Tuning a nanobody against a Rokubacteria luciferase domain-containing protein

The surface this nanobody covers is a patch of aromatic and other nonpolar side chains on strands and loops, accompanied by several arginines and glutamates. It belongs to a luciferase domain-containing protein from unclassified Candidatus Rokubacteria, and the sequence shown may be a single domain of it.

Target sequence: MAARLNEALGGWSGVRITPMFGRWGYFVGETLFACFPLKEKERDLWIRLSTDDQARALRGGRIRPHRRFARRGWVELDVEAPEDVSRALAWLRRAHALASRTARIDEHKEA

Starting nanobody: EVQLVESGGGLVQAGGSLRLSCVASGITISDHYLAWYRQPPGNERDWVATIHLSSTQYADSVKGRFTVSRDNAKNTLYLQMNSLEPEDTATYYCWDYMYPIWGQGTLVTVSS

Predicted starting complex, target first:
């Protein structure tokens, strides 16, 4: 499943994909918007969403609050089959848009 | 309110050592994904090192010279920098990936 996610996200504007302690990290600039396990047994995709998107995602019943960082917009969902990748892409698009806005803000602070 | 505050920067001669600190307030950082980044004058921000729990990763340019660590009792992230080179001159930032939040930075100048 990781290979499918990497292939799908690799073409997205400004996305950098880097290993991070047993997970693929998905970044725009230095802003992490998702991560997915490298290990076969772990299938929990972490996605950072806005407050509104998080509330909507959580109502569907397939997505759960992140075990530690839910208050910062993070959610978890299991990606076990190609269909799960397709379902995750809609939320990943939202996370990518949020991260792109955050990265733009960080660039202005650096300037 | 949550803050990351770096300190320990300054002027040091090539071959010298320096320890940077990043004190966190408003959050407990013991299990967070934390990093040091640096921005050389006139250049983009570059990754230096990352720590999560007991695991660390380093940029190739600093391996063997820099050590990232965390003191959970002081809620503080450290960067020990040894064998400093003029190319290490930069503003050093701490970063919490999951929050997310940057520190304000501390300037390190390495003179030849």
């Amino acid at each position: 499943m990781a290979a499918r996610l990497n292939e799908a996200l690799g073409g997205w504007s400004g996305v950098r994909i880097t290993p991070m302690f047993g997970r693929w990290g998905y970044f725009v600039g230095e802003t992490l918007f998702a991560c997915f396990p490298l290990k076969e047994k772990e299938r929990d995709l972490w996605i950072r969403l806005s407050t509104d998107d998080q509330a909507r995602a959580l109502r569907g019943g397939r997505i759960r609050p992140h075990r530690r960082f839910a208050r910062r917009g993070w959610v978890e969902l299991d990606v076990e089959a190609p269909e799960d990748v397709s379902r995750a892409l809609a939320w990943l698009r939202r996370a990518h848009a949020l991260a792109s806005r955050t990265a733009r803000i960080d660039e202005h602070k650096e300037a | 309110e949550v803050q990351l505050v770096e300190s320990g920067g300054g002027l040091v001669q090539a071959g010298g050592s320096l320890r940077l600190s990043c004190v966190a307030s408003g959050i407990t950082i013991s299990d967070h994904y934390l990093a040091w980044y640096r921005q050389p004058p006139g250049n983009e921000r570059d990754w230096v090192a990352t720590i999560h729990l007991s695991s660390t990763q380093y940029a190739d340019s600093v391996k063997g010279r820099f050590t990232v660590s965390r003191d959970n009792a002081k809620n503080t992230l450290y960067l020990q920098m040894n064998s400093l080179e003029p190319e290490d001159t930069a503003t050093y930032y701490c970063w919490d990936y999951m929050y997310p939040i940057w520190g304000q930075g501390t300037l390190v100048t390495v003179s030849s």

Residues are numbered sequentially along each chain, not by an antibody scheme. Every structure here, and every gain, loss or unchanged result, is computed rather than measured.

At the start, the binder's CDR1 loop meets target Met20, Phe21, Trp46, Arg68 and Phe69, while CDR2 gathers around target Phe21. CDR3 reaches from target Phe27 and Glu30 to Arg72 and Trp74, and the framework contacts target Glu30, Asp106 and Glu110. Each step makes substitutions in the running best, initially this starting nanobody, and is judged against it.

The first step is Thr50Leu/Tyr99Arg/Pro100Asp. Thr50 in CDR2 rests against target Phe21; in CDR3, Tyr99 lies along target Arg72 with a backbone hydrogen bond to it, and Pro100 touches target Arg48. The result is a large predicted loss. The variant cannot be placed reliably on the target, so no contact explains the loss and no single substitution can be blamed.

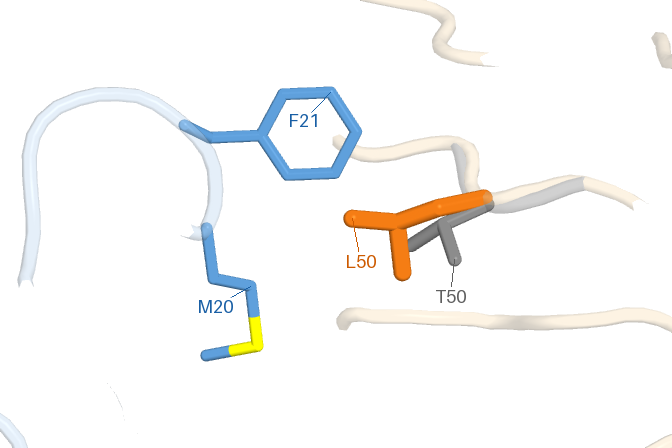
Thr50Leu overlaid on the earlier pose near target Met20 and Phe21, with the old side chain gray, the new one orange and target residues blue. Throughout, dashed lines are the polar contacts of just the one model drawn; the text follows the consensus of the predictions, so the two can differ.

His32Pro/Tyr33Asp/Thr56Arg alters CDR1, where His32 touches target Phe69 and Tyr33 sits against target Met20, Phe21 and Trp46, and CDR2, where Thr56 grazes Phe21. Together they are predicted to weaken binding greatly, and no dependable pose emerges. A charge among nonpolar groups or a proline constraining the loop could be responsible.

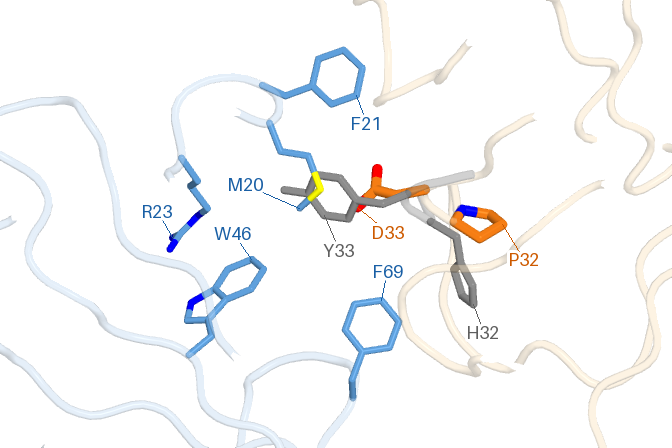
Tyr33Asp and His32Pro overlaid on the earlier pose, with target Met20, Phe21, Trp46 and Phe69.

Tyr99Phe removes the hydroxyl from the CDR3 ring that lies along target Arg72. Predicted binding is essentially unchanged, and tyrosine stays. Phenylalanine keeps both the packing and the backbone hydrogen bond, which suggests that the hydroxyl contributes little.

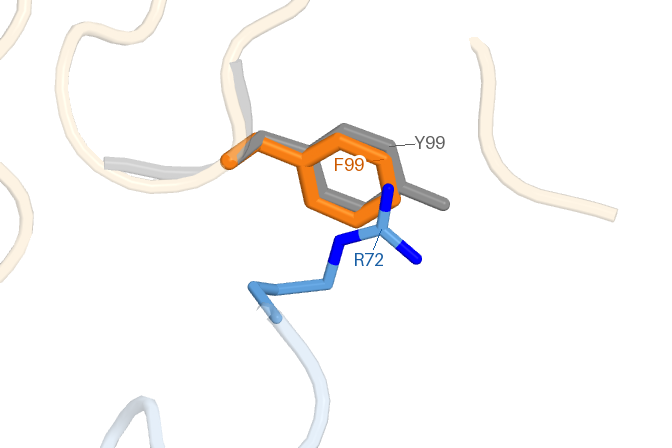
Tyr99Phe beside target Arg72.

Thr56Ser takes a methyl group from a CDR2 residue that only brushes target Phe21. This brings a predicted gain, and the variant becomes the running best. Serine touches Phe21 just as lightly, so the contacts do not explain the improvement.

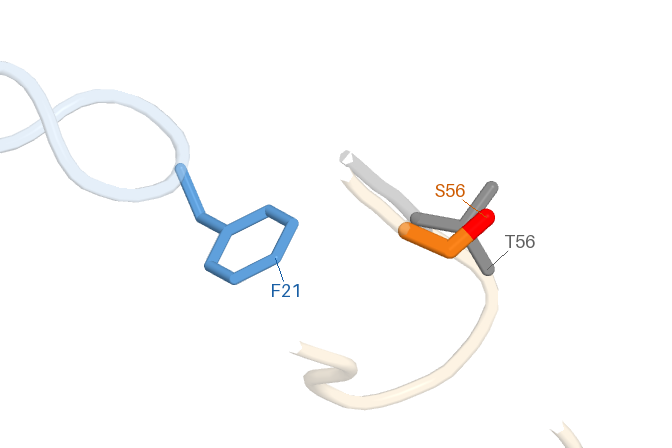
Thr56Ser near target Phe21.

Met98Asn replaces a CDR3 side chain nestled against target Trp46, Phe69 and Trp74, at a position whose backbone hydrogen-bonds to Trp74. A large predicted loss follows. The nanobody adopts a different pose, in which Asn98 has no lasting contact with the target. Flexible, nonpolar methionine probably fits among these rings in a way that a short polar amide cannot.

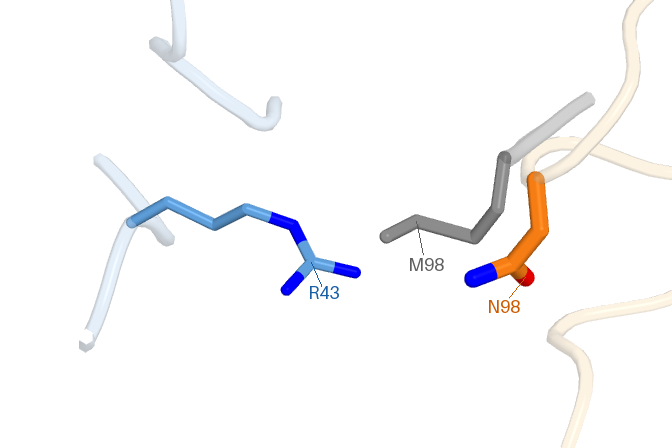
Met98Asn, with the old binder overlaid on the new pose, near target Arg43.

Ser30Glu/Tyr99Trp/Pro100Gly changes a CDR1 serine with no stable target contact, along with the CDR3 residues touching target Arg72 and Arg48. The combination is predicted to strengthen binding, and all three substitutions are carried forward. Trp99 lies against both target Arg71 and Arg72 and retains the backbone bond to Arg72, while binder Gly26 gains a backbone hydrogen bond to Arg71. Binder Glu30 finds no steady partner, and Gly100 only skims Arg72. The broader ring may offer more surface to the flat ends of the arginines, and glycine may let the loop adjust, but their contributions cannot be separated here.

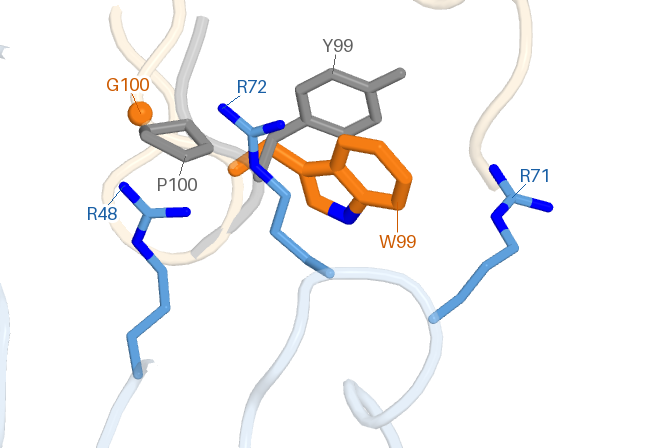
Tyr99Trp and Pro100Gly with target Arg48, Arg71 and Arg72.

Next comes Asp31Gln/Tyr33Phe/Tyr97Lys. Asp31 in CDR1 forms a salt bridge with target Arg68, Tyr33 meets target Met20, Phe21 and Trp46, and Tyr97 in CDR3 rests on target Phe27 and Leu32. Predicted binding falls sharply, leaving no trustworthy pose. Lysine facing a nonpolar surface is a plausible cause, though this step does not isolate it.

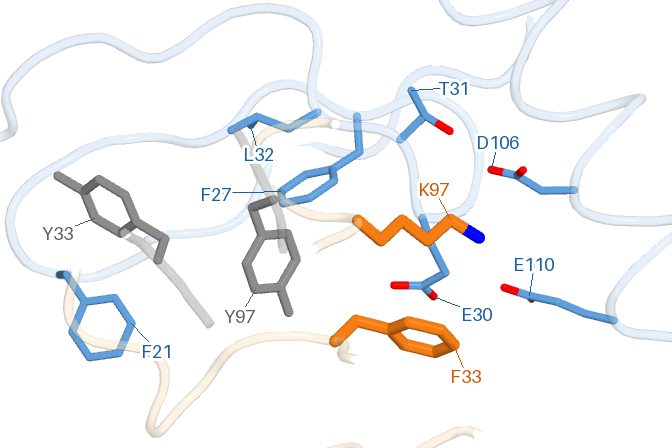
Tyr97Lys and Tyr33Phe, with target residues including Phe21, Phe27, Glu30 and Leu32.

Thr50Gly removes a CDR2 side chain that presses against target Phe21. The outcome is a predicted gain, and Gly50 joins the running best. Glycine hardly touches Phe21, and binder Trp95 loses its hydrogen bond to the backbone of target Glu30. These contacts do not account for a gain, although the extra room might let Phe21 settle better among the neighboring binder residues.

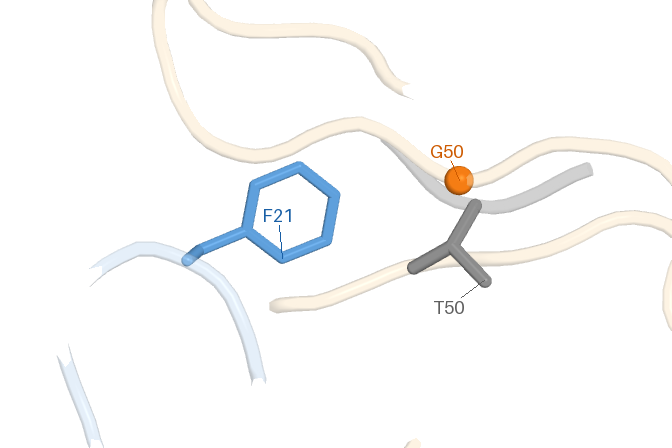
Thr50Gly beside target Phe21.

Tyr97Arg replaces the CDR3 ring that now lies against target Met20 and Phe27. It is predicted to weaken binding greatly. The pose shifts, Arg97 retains only the Phe27 contact, and binder Tyr33 comes away from target Trp46. This nonpolar patch seems to suit an aromatic ring better than a positive charge, in keeping with the earlier variant containing Lys97.

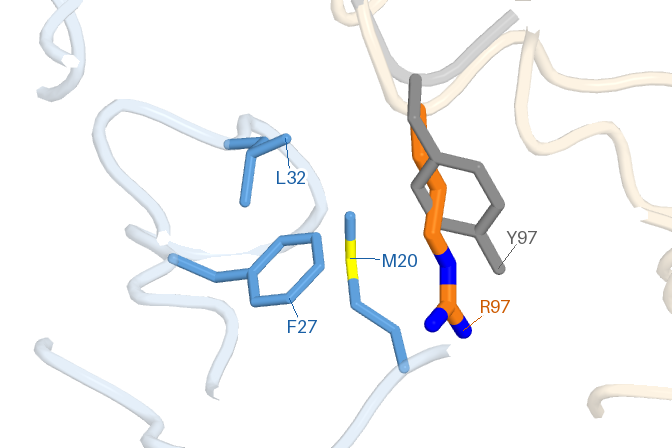
Tyr97Arg with target Met20, Phe27 and Leu32.

In His32Phe/Ile51Val/Ser55Met, the CDR1 histidine starts against target Phe69, while in CDR2 Ser55 contacts target Phe21 and Ile51 scarcely reaches it. The step gives a predicted loss. Phe32 touches target Arg68 as well as Phe69, and Val51 and Met55 keep the contacts of their predecessors. Nothing here identifies the cause, and the example shows that added contact need not improve a design.

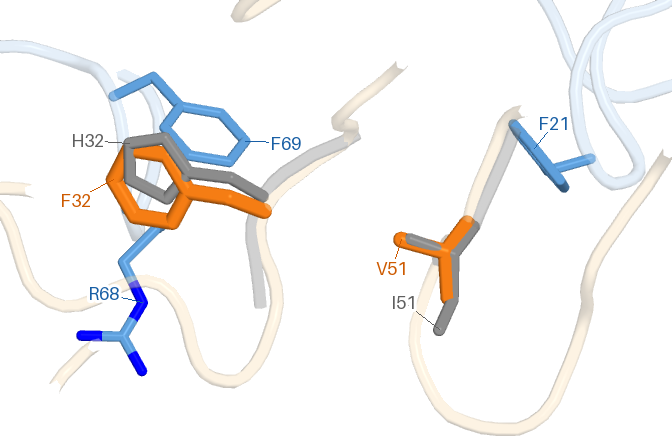
His32Phe and Ile51Val with target Phe21, Arg68 and Phe69.

Tyr33Ile/Trp95Asn/Met98Glu spans CDR1 and CDR3. Tyr33 touches target Met20, Phe21 and Trp46, Trp95 leans on target Glu30, and Met98 meets target Trp46, Phe69 and Trp74. The predicted loss is large. Ile33 reaches only Phe21, Asn95 grazes Glu30, and Glu98 keeps Phe69 and the backbone bond to Trp74 but packs against neither tryptophan. Hydrogen bonds from binder Gly26 to target Arg71 and binder Tyr37 to target Glu30 also vanish. The combined erosion of packing is the likely reason.

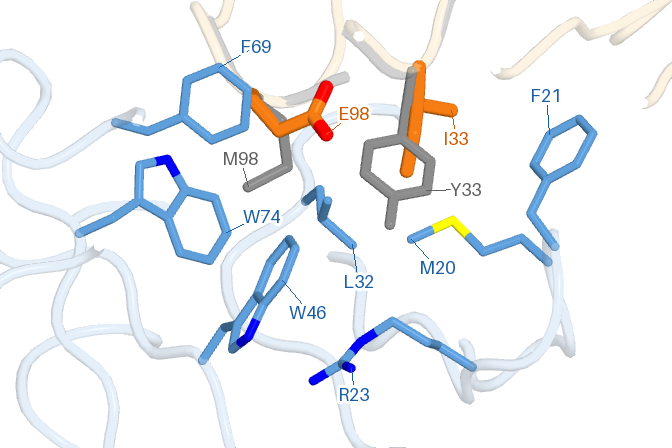
Met98Glu and Tyr33Ile, with target residues including Met20, Phe21, Trp46, Phe69 and Trp74.

Thr28Gly strips the side chain from a CDR1 position with no persistent target contact. The prediction hardly moves, so threonine is retained. Glycine makes no steady contact either, suggesting there is little at this position to lose.

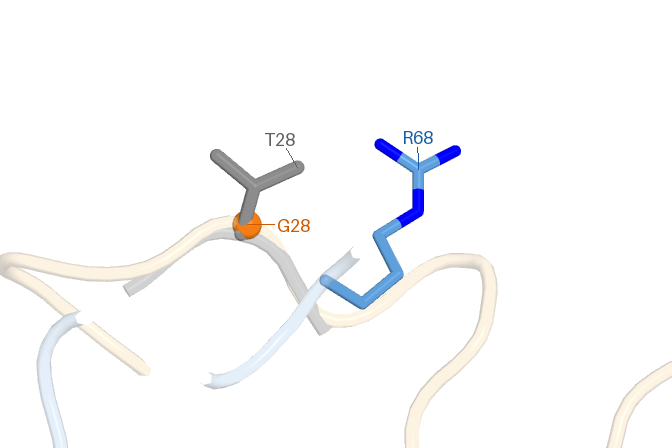
Thr28Gly with target Arg68.

Trp99Glu puts a negative charge in place of the CDR3 ring lying against target Arg71 and Arg72. It is predicted to weaken binding. Glu99 does form salt bridges with both arginines and a backbone hydrogen bond to target Arg48, and binder His32 gains a hydrogen bond to target Arg68. However, the packing against Arg71 and the backbone bond to Arg72 disappear, as do the bond from binder Gly26 to Arg71 and the packing of binder Arg45 against target Glu110. Charged groups must shed water to pair up, so the new bridges may not repay what is lost with the ring.

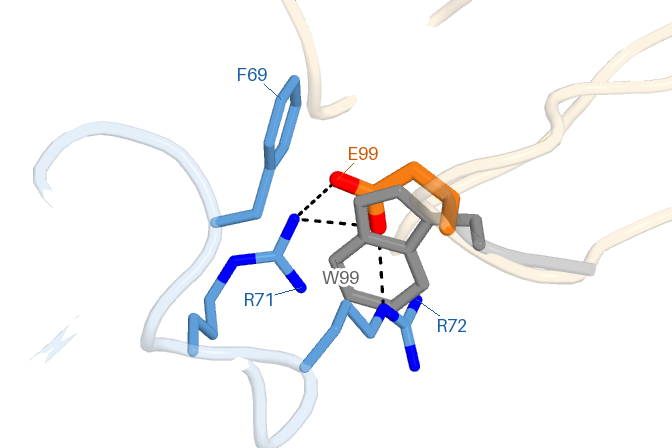
Trp99Glu with target Phe69, Arg71 and Arg72.

Gly26Leu adds a nonpolar side chain to the CDR1 residue whose backbone hydrogen-bonds to target Arg71. The predicted effect is neutral, and glycine stays. Leu26 makes the same bond, with no new contact from its side chain.

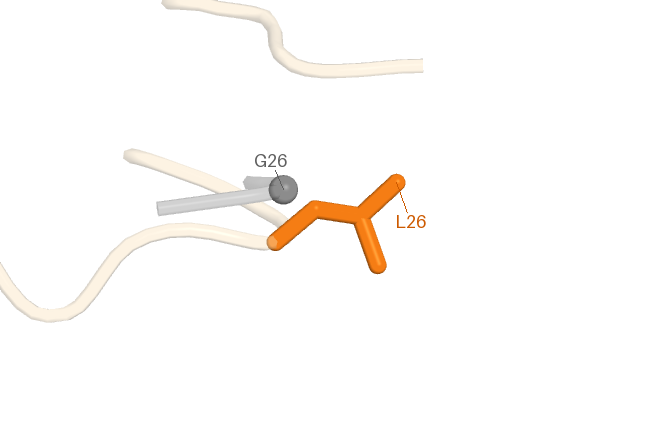
Gly26Leu, with no target residue close enough to be drawn.

Gly26Arg places a positive charge at that same position, again with the backbone bond to target Arg71 in play. No appreciable change is predicted, and the running best stands. The bond persists with glycine, leucine and arginine alike, presumably because it needs only the main chain.

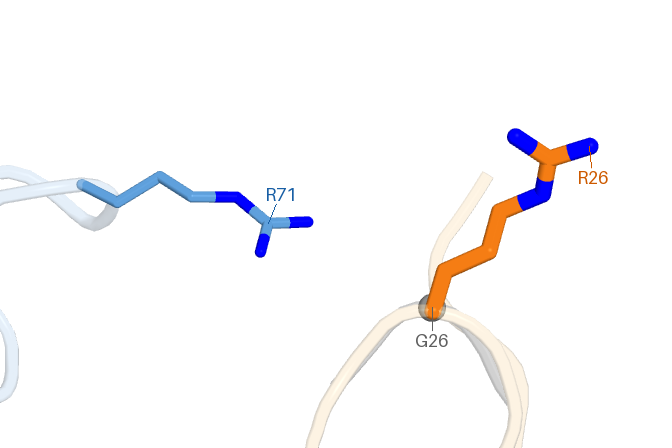
Gly26Arg near target Arg71.

Asp31Asn neutralizes the CDR1 residue that touches target Arg68 and forms a salt bridge with it. Predicted binding holds about level, and aspartate is kept. Asn31 preserves the packing without the bridge, so this charge pair appears to add little.

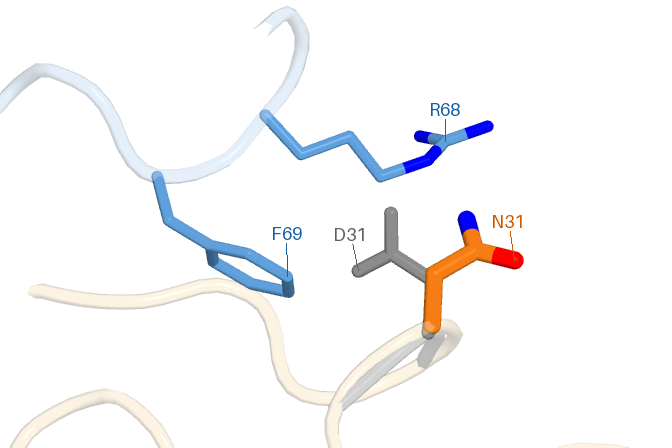
Asp31Asn with target Arg68 and Phe69.

Tyr33Phe, now on its own, removes the hydroxyl from the CDR1 ring set against target Met20, Phe21 and Trp46. There is neither a clear predicted gain nor a loss, and tyrosine remains. Phenylalanine keeps the same partners, implying that the ring is what matters. The earlier predicted loss with Asp31Gln/Tyr33Phe/Tyr97Lys therefore probably owes little to this substitution.

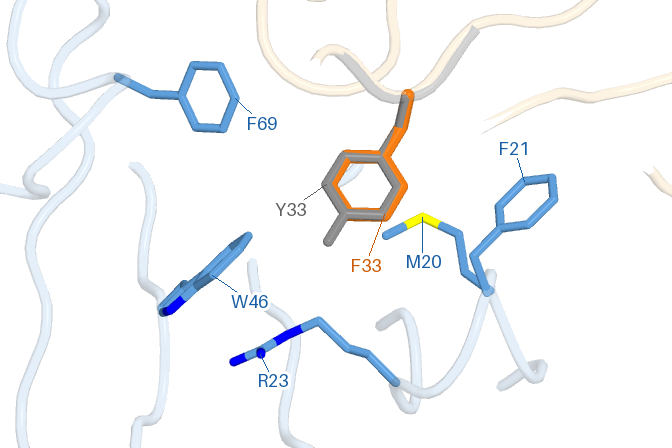
Tyr33Phe with target Met20, Phe21, Arg23, Trp46 and Phe69.

Tyr33Lys/Ile51Tyr/Gly100Pro replaces that same ring, together with a CDR2 residue brushing target Phe21 and a CDR3 residue brushing target Arg72. Binding is predicted to weaken greatly, and no reliable placement is found. Trading the ring for a charge may be costly, though bulk at position 51 or renewed stiffness at position 100 could also contribute.

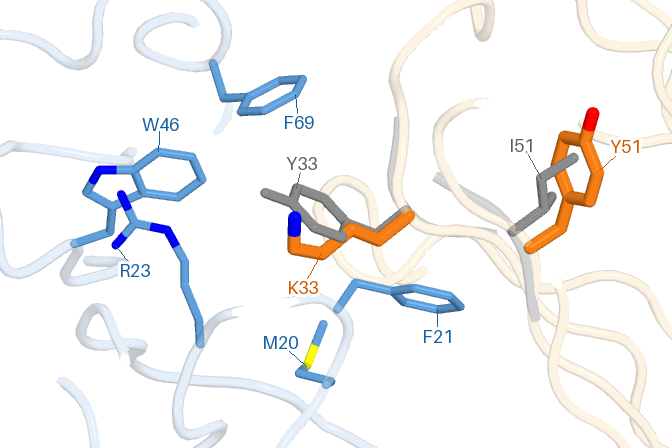
Tyr33Lys and Ile51Tyr, with target residues including Met20, Phe21 and Trp46.

Thr28Asp introduces a negative charge where the CDR1 threonine has no steady target partner. Predicted binding stays much the same, and the substitution is not adopted. Aspartate also finds no lasting contact, which fits the tolerance of glycine here.

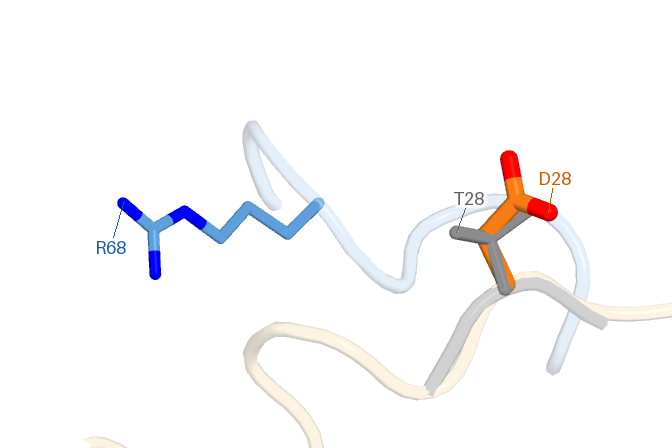
Thr28Asp with target Arg68.

The best design overall carries Ser30Glu/Thr50Gly/Thr56Ser/Tyr99Trp/Pro100Gly. It shows a large predicted gain over the starting nanobody, and its interface is modelled with confidence.

Final nanobody: EVQLVESGGGLVQAGGSLRLSCVASGITIEDHYLAWYRQPPGNERDWVAGIHLSSSQYADSVKGRFTVSRDNAKNTLYLQMNSLEPEDTATYYCWDYMWGIWGQGTLVTVSS

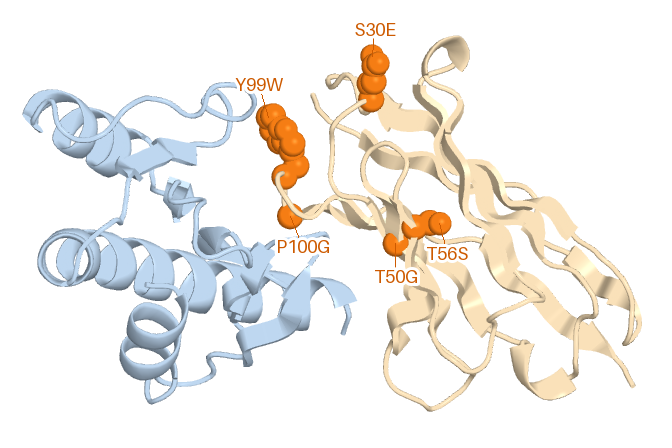
The whole final complex, with the target pale blue, the binder pale orange and the side chains that differ from the start as orange spheres.

Against this target, the predictions favor an aromatic and nonpolar core at binder positions 33, 97 and 98. Position 33 suits tyrosine or phenylalanine against target Met20, Phe21 and Trp46. Position 97 suits tyrosine against target Met20 and Phe27, and position 98 suits methionine among target Trp46, Phe69 and Trp74. At position 99 they favor an aromatic ring beside the target's arginines, with the best result coming from tryptophan in the company of binder Glu30 and Gly100.

Around that core, the modelled interface keeps binder His52, Ser55 and Gln57 against target Phe21, binder Tyr37, Trp95 and Trp102 against target Glu30, and binder Arg45 paired with target Glu110, though none of these is tested alone. Small residues are favored in CDR2, with glycine at 50 and serine at 56, while positions 26, 28 and 31 tolerate the single substitutions tried. The predictions argue against charged or short polar side chains in the core, and against giving up the ring at 99 for glutamate, even when it makes salt bridges.